Biochemist: What is the target, and where does the binder sit?

Structural biologist: It is a bacterial DUF2147 domain-containing protein. The site spans several strands and neighbouring loops, mixing hydrophobic and charged side chains. All structures and outcomes here are computed, not measured, so real binding may differ.

Biochemist: The target sequence is: MRNFLTTIVLVLAVSLSAHAQSIVGKWKTIDDSTGKEKSIVEIYEKDGKYYGQVKKLLNPSKPNPKCDNCEGDEKGKPIEGLVIIKDLQKKGSEYTGGKITDPESGKQYKCTVKLNGKDKLDVRGYIGLSLIGRTQTWKKAD

The starting minibinder, 64 residues with three helices, is: SFLQEFIAWAELNPPDNRASLQITINKLKESRRRAIAGGAPEAEIRYLERLIRESKDLRNASLV

The predicted pose of the binder on its target:
Amino acid sequence: MRNFLTTIVLVLAVSLSAHAQSIVGKWKTIDDSTGKEKSIVEIYEKDGKYYGQVKKLLNPSKPNPKCDNCEGDEKGKPIEGLVIIKDLQKKGSEYTGGKITDPESGKQYKCTVKLNGKDKLDVRGYIGLSLIGRTQTWKKAD
Amino acid sequence: SFLQEFIAWAELNPPDNRASLQITINKLKESRRRAIAGGAPEAEIRYLERLIRESKDLRNASLV
């Protein structure tokens, strides 16, 4: 009975460790030109796809900035609360097939996201087949 | 084509940040100038112009 219980505990612990890797959670976004933290974005899963919502702007240049150039029903909406990452799909170690919106310009780019160690996230916006792109590294929020 | 030459170059020189993206933009501008001088089809020239415009937008994007 003791050996059987020890074996079950070890198997359960290994199984729990194998499920630890995900982009889901809150991330501090980093301006790749200044190194400053700009916002908190929460990544969540819905119906097998992954999304990123702006939860907080850390140092906005004006009160309650809006997505004036966004398309459709997002036009004129506050940037806080906006879903800026849409439709990512997990493909191995990468999350691809999604889009990222720049809230200042309202423009969208193709997007890939990848874990960078335990506490960082590489977010790449690009045009074409990833040939022309730019990558930001975000940090896990507390 | 001049677009194909740019694509081959870009595959070997993928940009990662604003500075390297500016290098890519400069290469696109060179490809456009050569395409015009070489009498490339108008569709190719307009596609290069679109890539330049979109690359500048991405370089300037805050991305939150």
């Amino acid at each position: 009975m003791r050996n059987f219980l020890t074996t079950i505990v070890l198997v359960l612990a290994v199984s729990l460790s194998a499920h630890a890797q995900s982009i889901v959670g809150k991330w501090k976004t980093i301006d790749d030109s200044t190194g400053k933290e700009k916002s908190i974005v929460e990544i969540y899963e819905k119906d097998g796809k992954y999304y990123g919502q702006v939860k907080k702007l850390l140092n906005p240049s004006k009160p309650n900035p809006k997505c004036d150039n966004c398309e459709g029903d997002e036009k004129g909406k506050p940037i806080e609360g906006l879903v800026i990452i849409k439709d990512l799909q997990k493909k191995g170690s990468e999350y691809t097939g999604g889009k990222i919106t720049d809230p200042e310009s309202g423009k969208q780019y193709k997007c890939t996201v990848k874990l960078n160690g335990k506490d960082k996230l590489d977010v790449r916006g690009y045009i074409g087949l990833s040939l022309i792109g730019r990558t930001q590294t975000w940090k896990k929020a507390d | 084509s001049f677009l194909q030459e740019f694509i081959a170059w870009a595959e070997l020189n993928p940009p990662d940040n604003r500075a390297s993206l500016q290098i890519t933009i400069n290469k696109l501008k060179e490809s456009r100038r050569r395409a015009i001088a070489g009498g490339a089809p108008e569709a190719e020239i307009r596609y290069l112009e679109r890539l330049i415009r979109e690359s500048k937008d991405l370089r300037n994007a805050s991305l939150v």

Each mutant is compared with the reference, the best design so far. Take L21I, D57L and L58D. Binder L21 touches target R134, D57 forms a salt bridge with target K107, and L58 rests on target Y109, G125 and G133. Stronger binding or weaker?

Structural biologist: Far weaker, by prediction, with no reliable placement on the target. Burying a charge at 58 is a plausible cause, but the substitutions aren't separated.

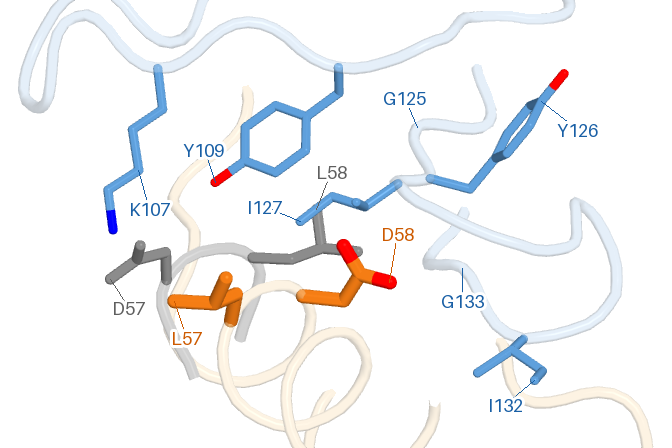
Binder L58D and D57L near target K107, Y109 and G133, with old side chains gray, new ones orange and target residues blue. Dashes in these pictures mark polar contacts in a single prediction; the text counts only contacts that most of the models share.

Biochemist: Are L28V, D57N and R59G an upgrade? Binder L28 grazes target I132, D57 pairs with target K107, and R59's backbone hydrogen-bonds to target R134.

Structural biologist: No, a predicted downgrade. N57 still touches K107 but loses the salt bridge, and G59 loses the backbone bond. Either loss could matter, and glycine may loosen the third helix.

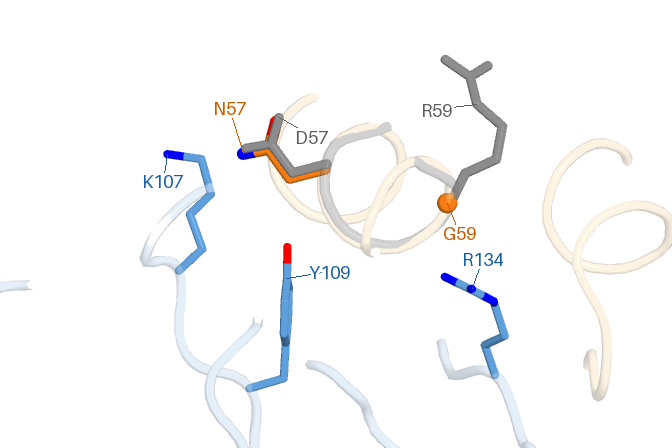
Binder D57N and R59G beside target K107, Y109 and R134.

Biochemist: In the binder's tail, L63 lies against target Y109 and Q136. Is it true that L63M would impair recognition?

Structural biologist: Not true; modelled recognition stays steady. M63 leaves Y109 and adds a backbone bond to target K38, while binder R59 and S62 each lose one. The changes may offset each other.

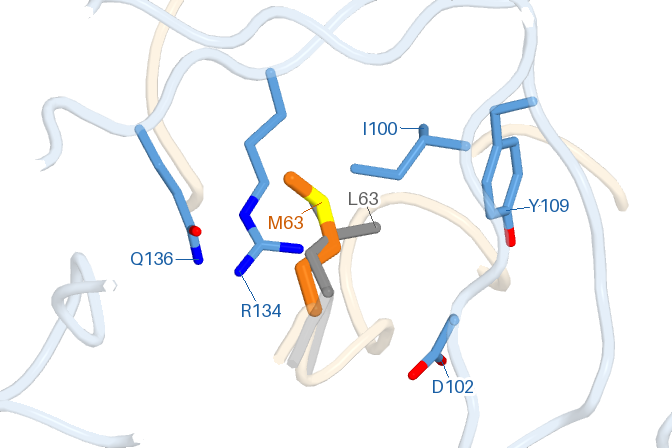
Binder L63M among target D102, Y109 and Q136.

Biochemist: Binder R18 hydrogen-bonds to target S33, close to the similarly positive target R134. Would I regret ordering R18N?

Structural biologist: Not really; predicted binding is unchanged. Asparagine replaces the like-charge pairing with a hydrogen bond to R134 but gives up S33, perhaps an even trade.

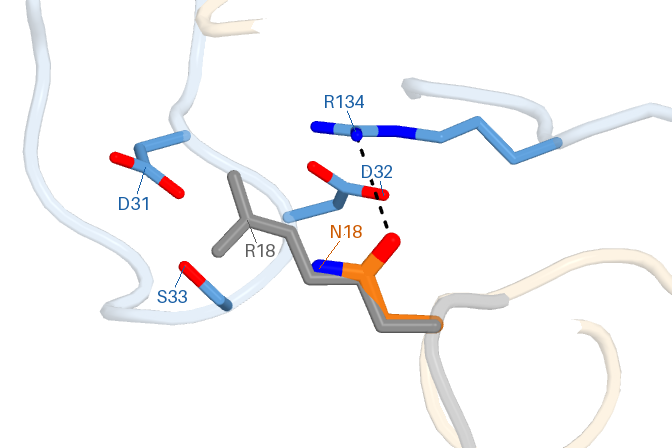
Binder R18N near target S33 and R134.

Biochemist: I'm curious whether R18K, replacing that same arginine by S33 and R134, holds the target more firmly.

Structural biologist: No, just as firmly in the model. Lysine keeps both the S33 hydrogen bond and the positive charge, which probably explains the tie.

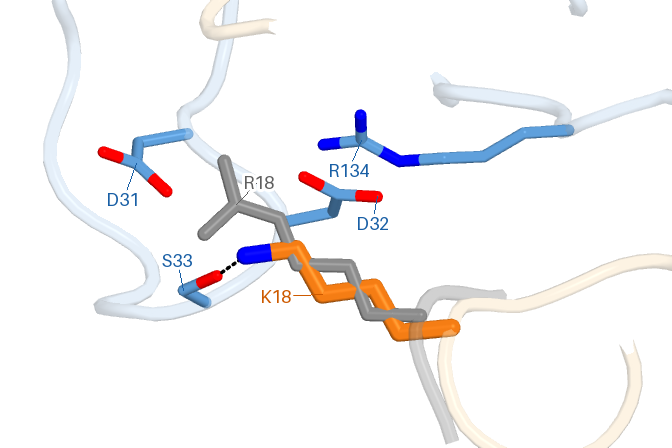
Binder R18K near target S33 and R134.

Biochemist: Binder D16 hydrogen-bonds to target T135, A61 touches target D102, and S62 hydrogen-bonds to target E104. True or false: D16E, A61L and S62H strengthen binding.

Structural biologist: False; predicted binding weakens. L61 reaches target Y109, but the side-chain hydrogen bonds to T135 and E104 disappear. Those bonds may need the shorter side chains.

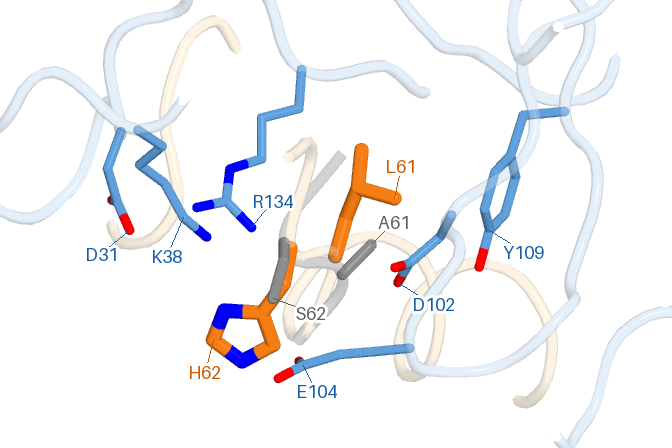
Binder S62H and A61L beside target D102, E104 and Y109.

Biochemist: What about R18A, L58G and R59V? All three original residues contact target R134, and L58 also sits against target Y109. Stronger or weaker?

Structural biologist: Much weaker, the prediction says, and no dependable complex emerges. Glycine removes the leucine's packing, and both glycine and valine suit helices poorly, so several causes are possible.

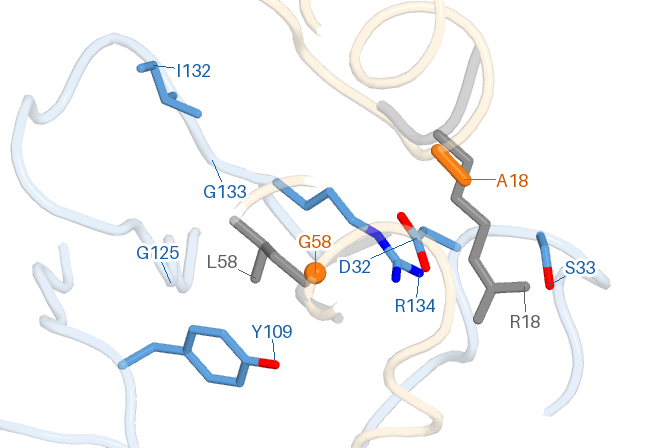
Binder L58G and R18A near target S33, Y109 and R134.

Biochemist: Binder E11 touches target L131, while N17 and L51 only brush target R134 and I127, respectively. Are E11N, N17E and L51Q an upgrade?

Structural biologist: No, a large predicted downgrade, with the binder's position uncertain. Such modest contacts don't readily explain it.

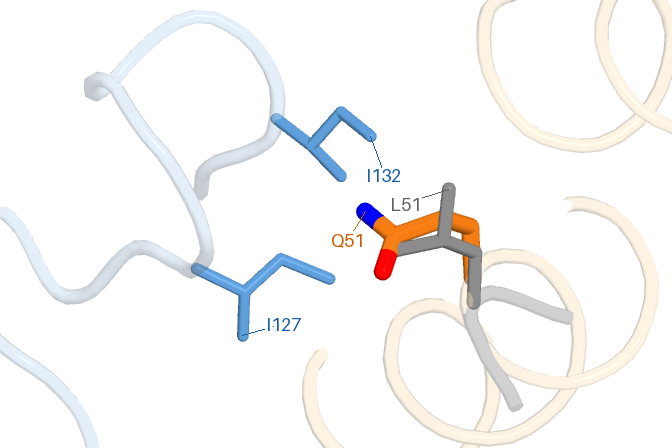
Binder L51Q near target I127 and I132.

Biochemist: Would L28A, D57I and N60W impair recognition? Binder L28 and N60 skim target I132 and R134, and D57 has its salt bridge to target K107.

Structural biologist: Yes, recognition is expected to suffer. A28 loses contact, W60 adds little, and I57 loses the bridge and a backbone bond to target Y109. As with D57N, the missing negative charge is a suspect, though never isolated.

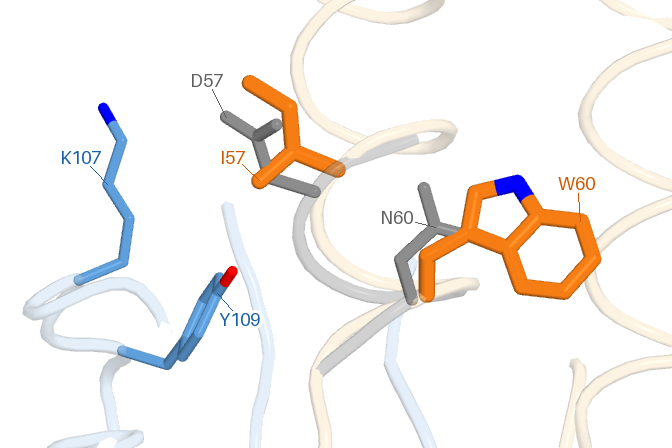
Binder D57I and N60W with target K107 and Y109.

Biochemist: Would I regret L21E, E54T and V64T? Binder L21 meets target R134, E54 meets target I127, and V64 nestles among target V54, I84 and P103.

Structural biologist: Probably; computed binding is far worse, without a trustworthy bound arrangement. Making two hydrophobic contact residues more polar may be responsible.

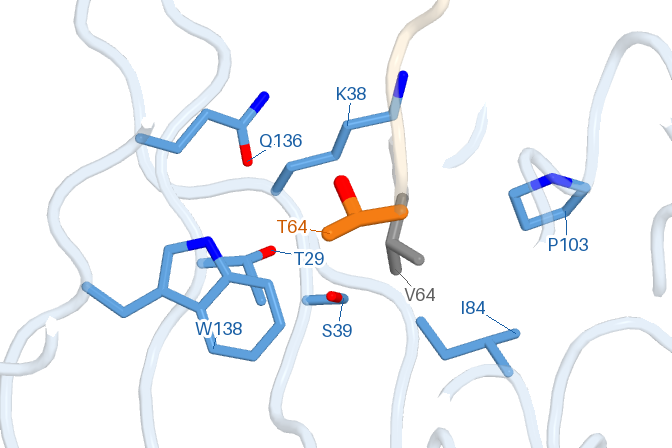
Binder V64T near target T29, I84 and P103.

Biochemist: Binder R33, on the second helix, has no consistent target contact. Does R33K give a firmer hold?

Structural biologist: No, the predicted hold is about equal. Lysine makes no lasting contact either, so the interface presumably doesn't notice.

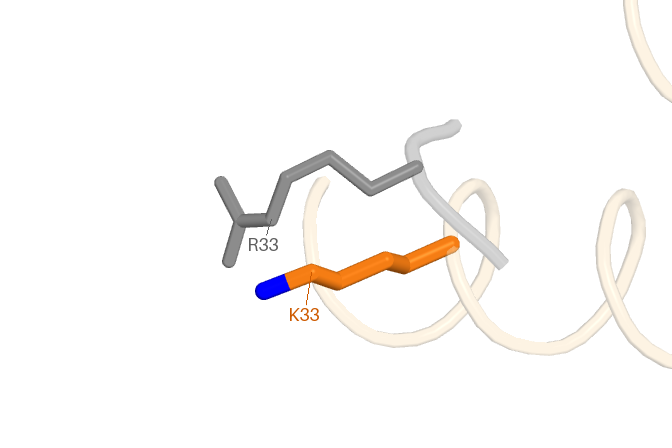
Binder R33K, with no target residue close enough to draw.

Biochemist: Binder E54 leans on target I127. True or false: E54D strengthens binding.

Structural biologist: False; modelled binding is essentially unchanged. Aspartate still reaches I127, so the extra length seems unnecessary.

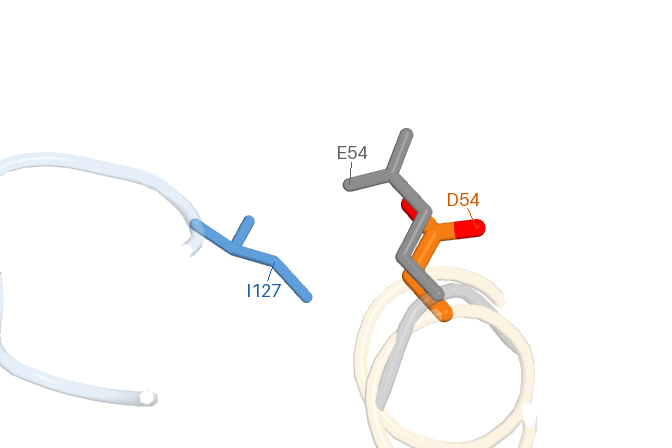
Binder E54D beside target I127.

Biochemist: In the loop after the binder's first helix, P15 touches target I132 and makes a backbone bond to target R124. Is P15A stronger or weaker?

Structural biologist: Stronger, by prediction, and it becomes the reference. A15 gives up I132 but keeps R124, and new backbone-to-backbone bonds join A15 to target L131 and binder D16 to target G133. Alanine has the amide hydrogen that proline lacks and is less constrained, which probably helps the backbones pair.

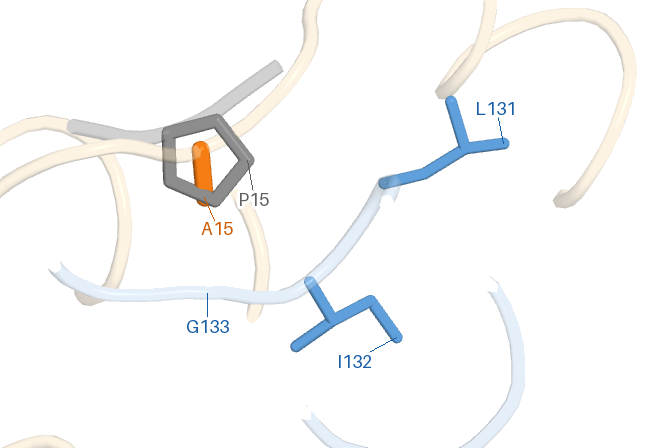
Binder P15A beside target L131, I132 and G133.

Biochemist: Are N13Y, R18K and L63F an upgrade on that? Binder N13 has no regular target partner, R18 lies against target R134, and L63 against target Y109 and Q136.

Structural biologist: Yes, a predicted upgrade, and all three join the reference. F63 contacts target I100, T101, D102, Y109 and R134, with backbone bonds to K38 and D102. K18 touches target S33 and R134, while Y13 finds no partner. Since R18K alone was neutral, the broad aromatic ring at 63 is the likeliest contributor, but no mutant isolates it.

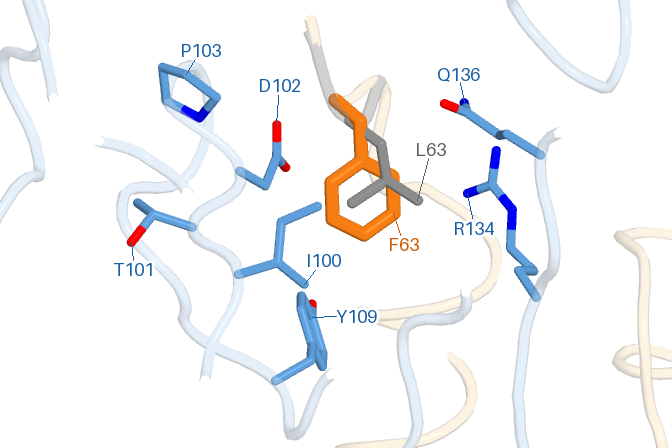
Binder L63F among target I100, T101, D102, Y109 and R134.

Biochemist: Binder T24 touches target I132, L58 sits on target Y109 and G133, and S62 bonds to target K38 and E104. Suppose I say T24W, L58T and S62R impair recognition. True?

Structural biologist: True, and severely in the prediction, which settles on no convincing complex. Threonine may not fill leucine's space, and the two bulky replacements may crowd the interface.

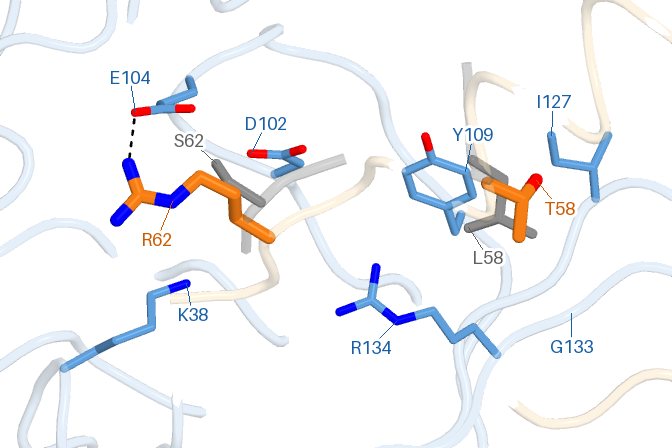
Binder L58T and S62R near target K38, E104, Y109 and G133.

Biochemist: Would I regret L21Y alone, changing the second-helix leucine that rests on target R134?

Structural biologist: Probably; predicted binding gets far worse. Tyrosine adds contacts with target I132 and G133, but the binder's loop loses its backbone pairing with target L131 and G133, and D16 loses a salt bridge to target R124. The larger ring seems to displace that loop.

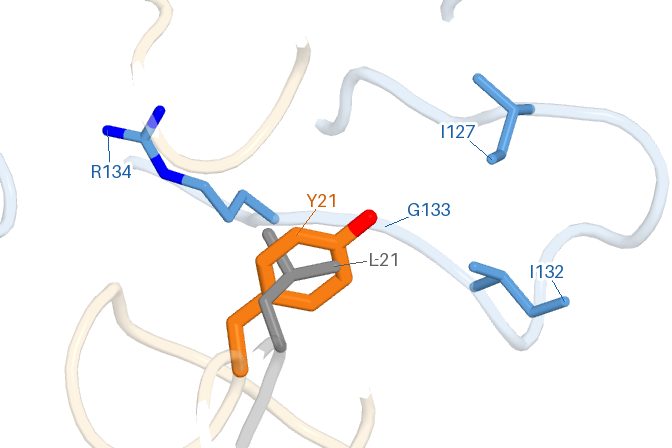
Binder L21Y beside target I132, G133 and R134.

Biochemist: Do A10L, A15P and K18R hold the target more firmly? Binder A10 touches target L131, A15 bonds to target R124 and L131, and K18 meets target S33 and R134.

Structural biologist: No, about as firmly in the model, so the reference stays. With proline back, the loop's links to R124, L131 and G133 go, but L10 spreads across target L129, L131 and I132. That hydrophobic packing may compensate.

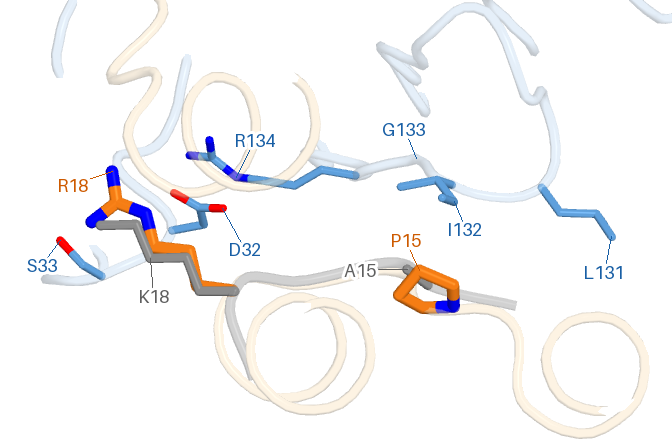
Binder K18R and A15P near target S33, L131, I132 and R134.

Biochemist: Back to binder L21 against target R134. True or false: L21Q strengthens binding.

Structural biologist: False; computed binding is far weaker. Glutamine keeps the R134 contact and hydrogen-bonds to target G133's backbone, while binder F63 loses target K38 and T101. The new bond may not repay the cost of burying a polar amide.

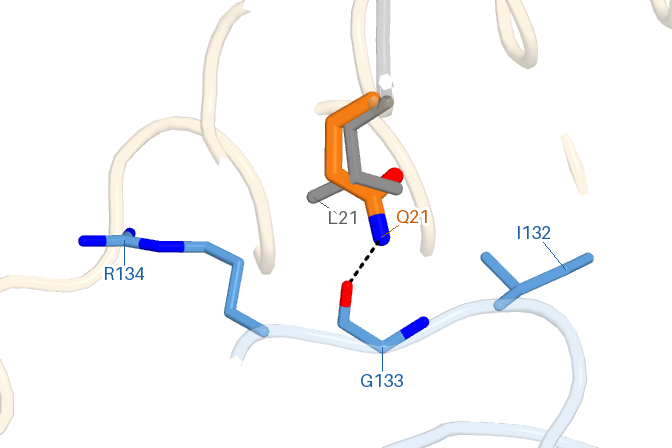
Binder L21Q beside target I132, G133 and R134.

Biochemist: Which design comes out best overall?

Structural biologist: The one carrying N13Y, P15A, R18K and L63F. It is predicted to bind far better than the start, with a confidently modelled interface.

Its sequence is: SFLQEFIAWAELYPADNKASLQITINKLKESRRRAIAGGAPEAEIRYLERLIRESKDLRNASFV

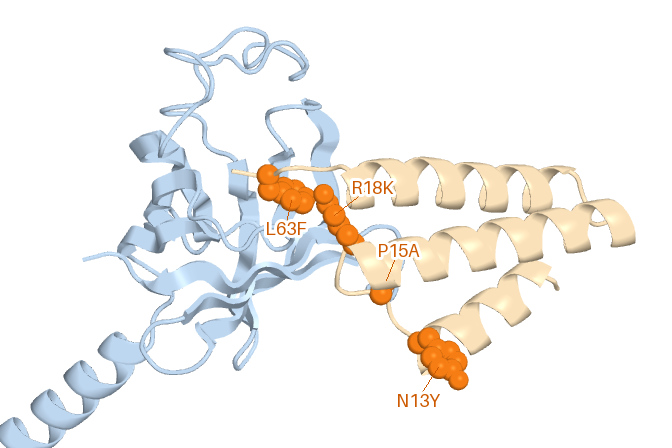
The whole final complex, target pale blue and binder pale orange, with side chains that differ from the start as orange spheres.

Biochemist: So what does this target want from a binder?

Structural biologist: The predictions favor a loop that pairs with the backbone of target L131, G133 and T135, using binder A15 and D16, whose carboxylate also meets target R124. They favor leucine at binder 21 against target R134, where either tyrosine or glutamine alone is very costly despite adding contacts.

Combined substitutions suggest, less directly, an acidic binder 57 for target K107, leucine at 58 against target Y109, a small hydrogen-bonding residue at 62 for target E104, an aromatic 63 by target I100 and Y109, and a hydrophobic 64 by target I84 and P103.

Binder positions 18, 33 and 54 tolerate the single substitutions tried. For predicted binding, avoid bulk or polarity at 21, and be wary of neutralizing 57, putting small or polar residues at 58, or using proline at 15 without compensating packing.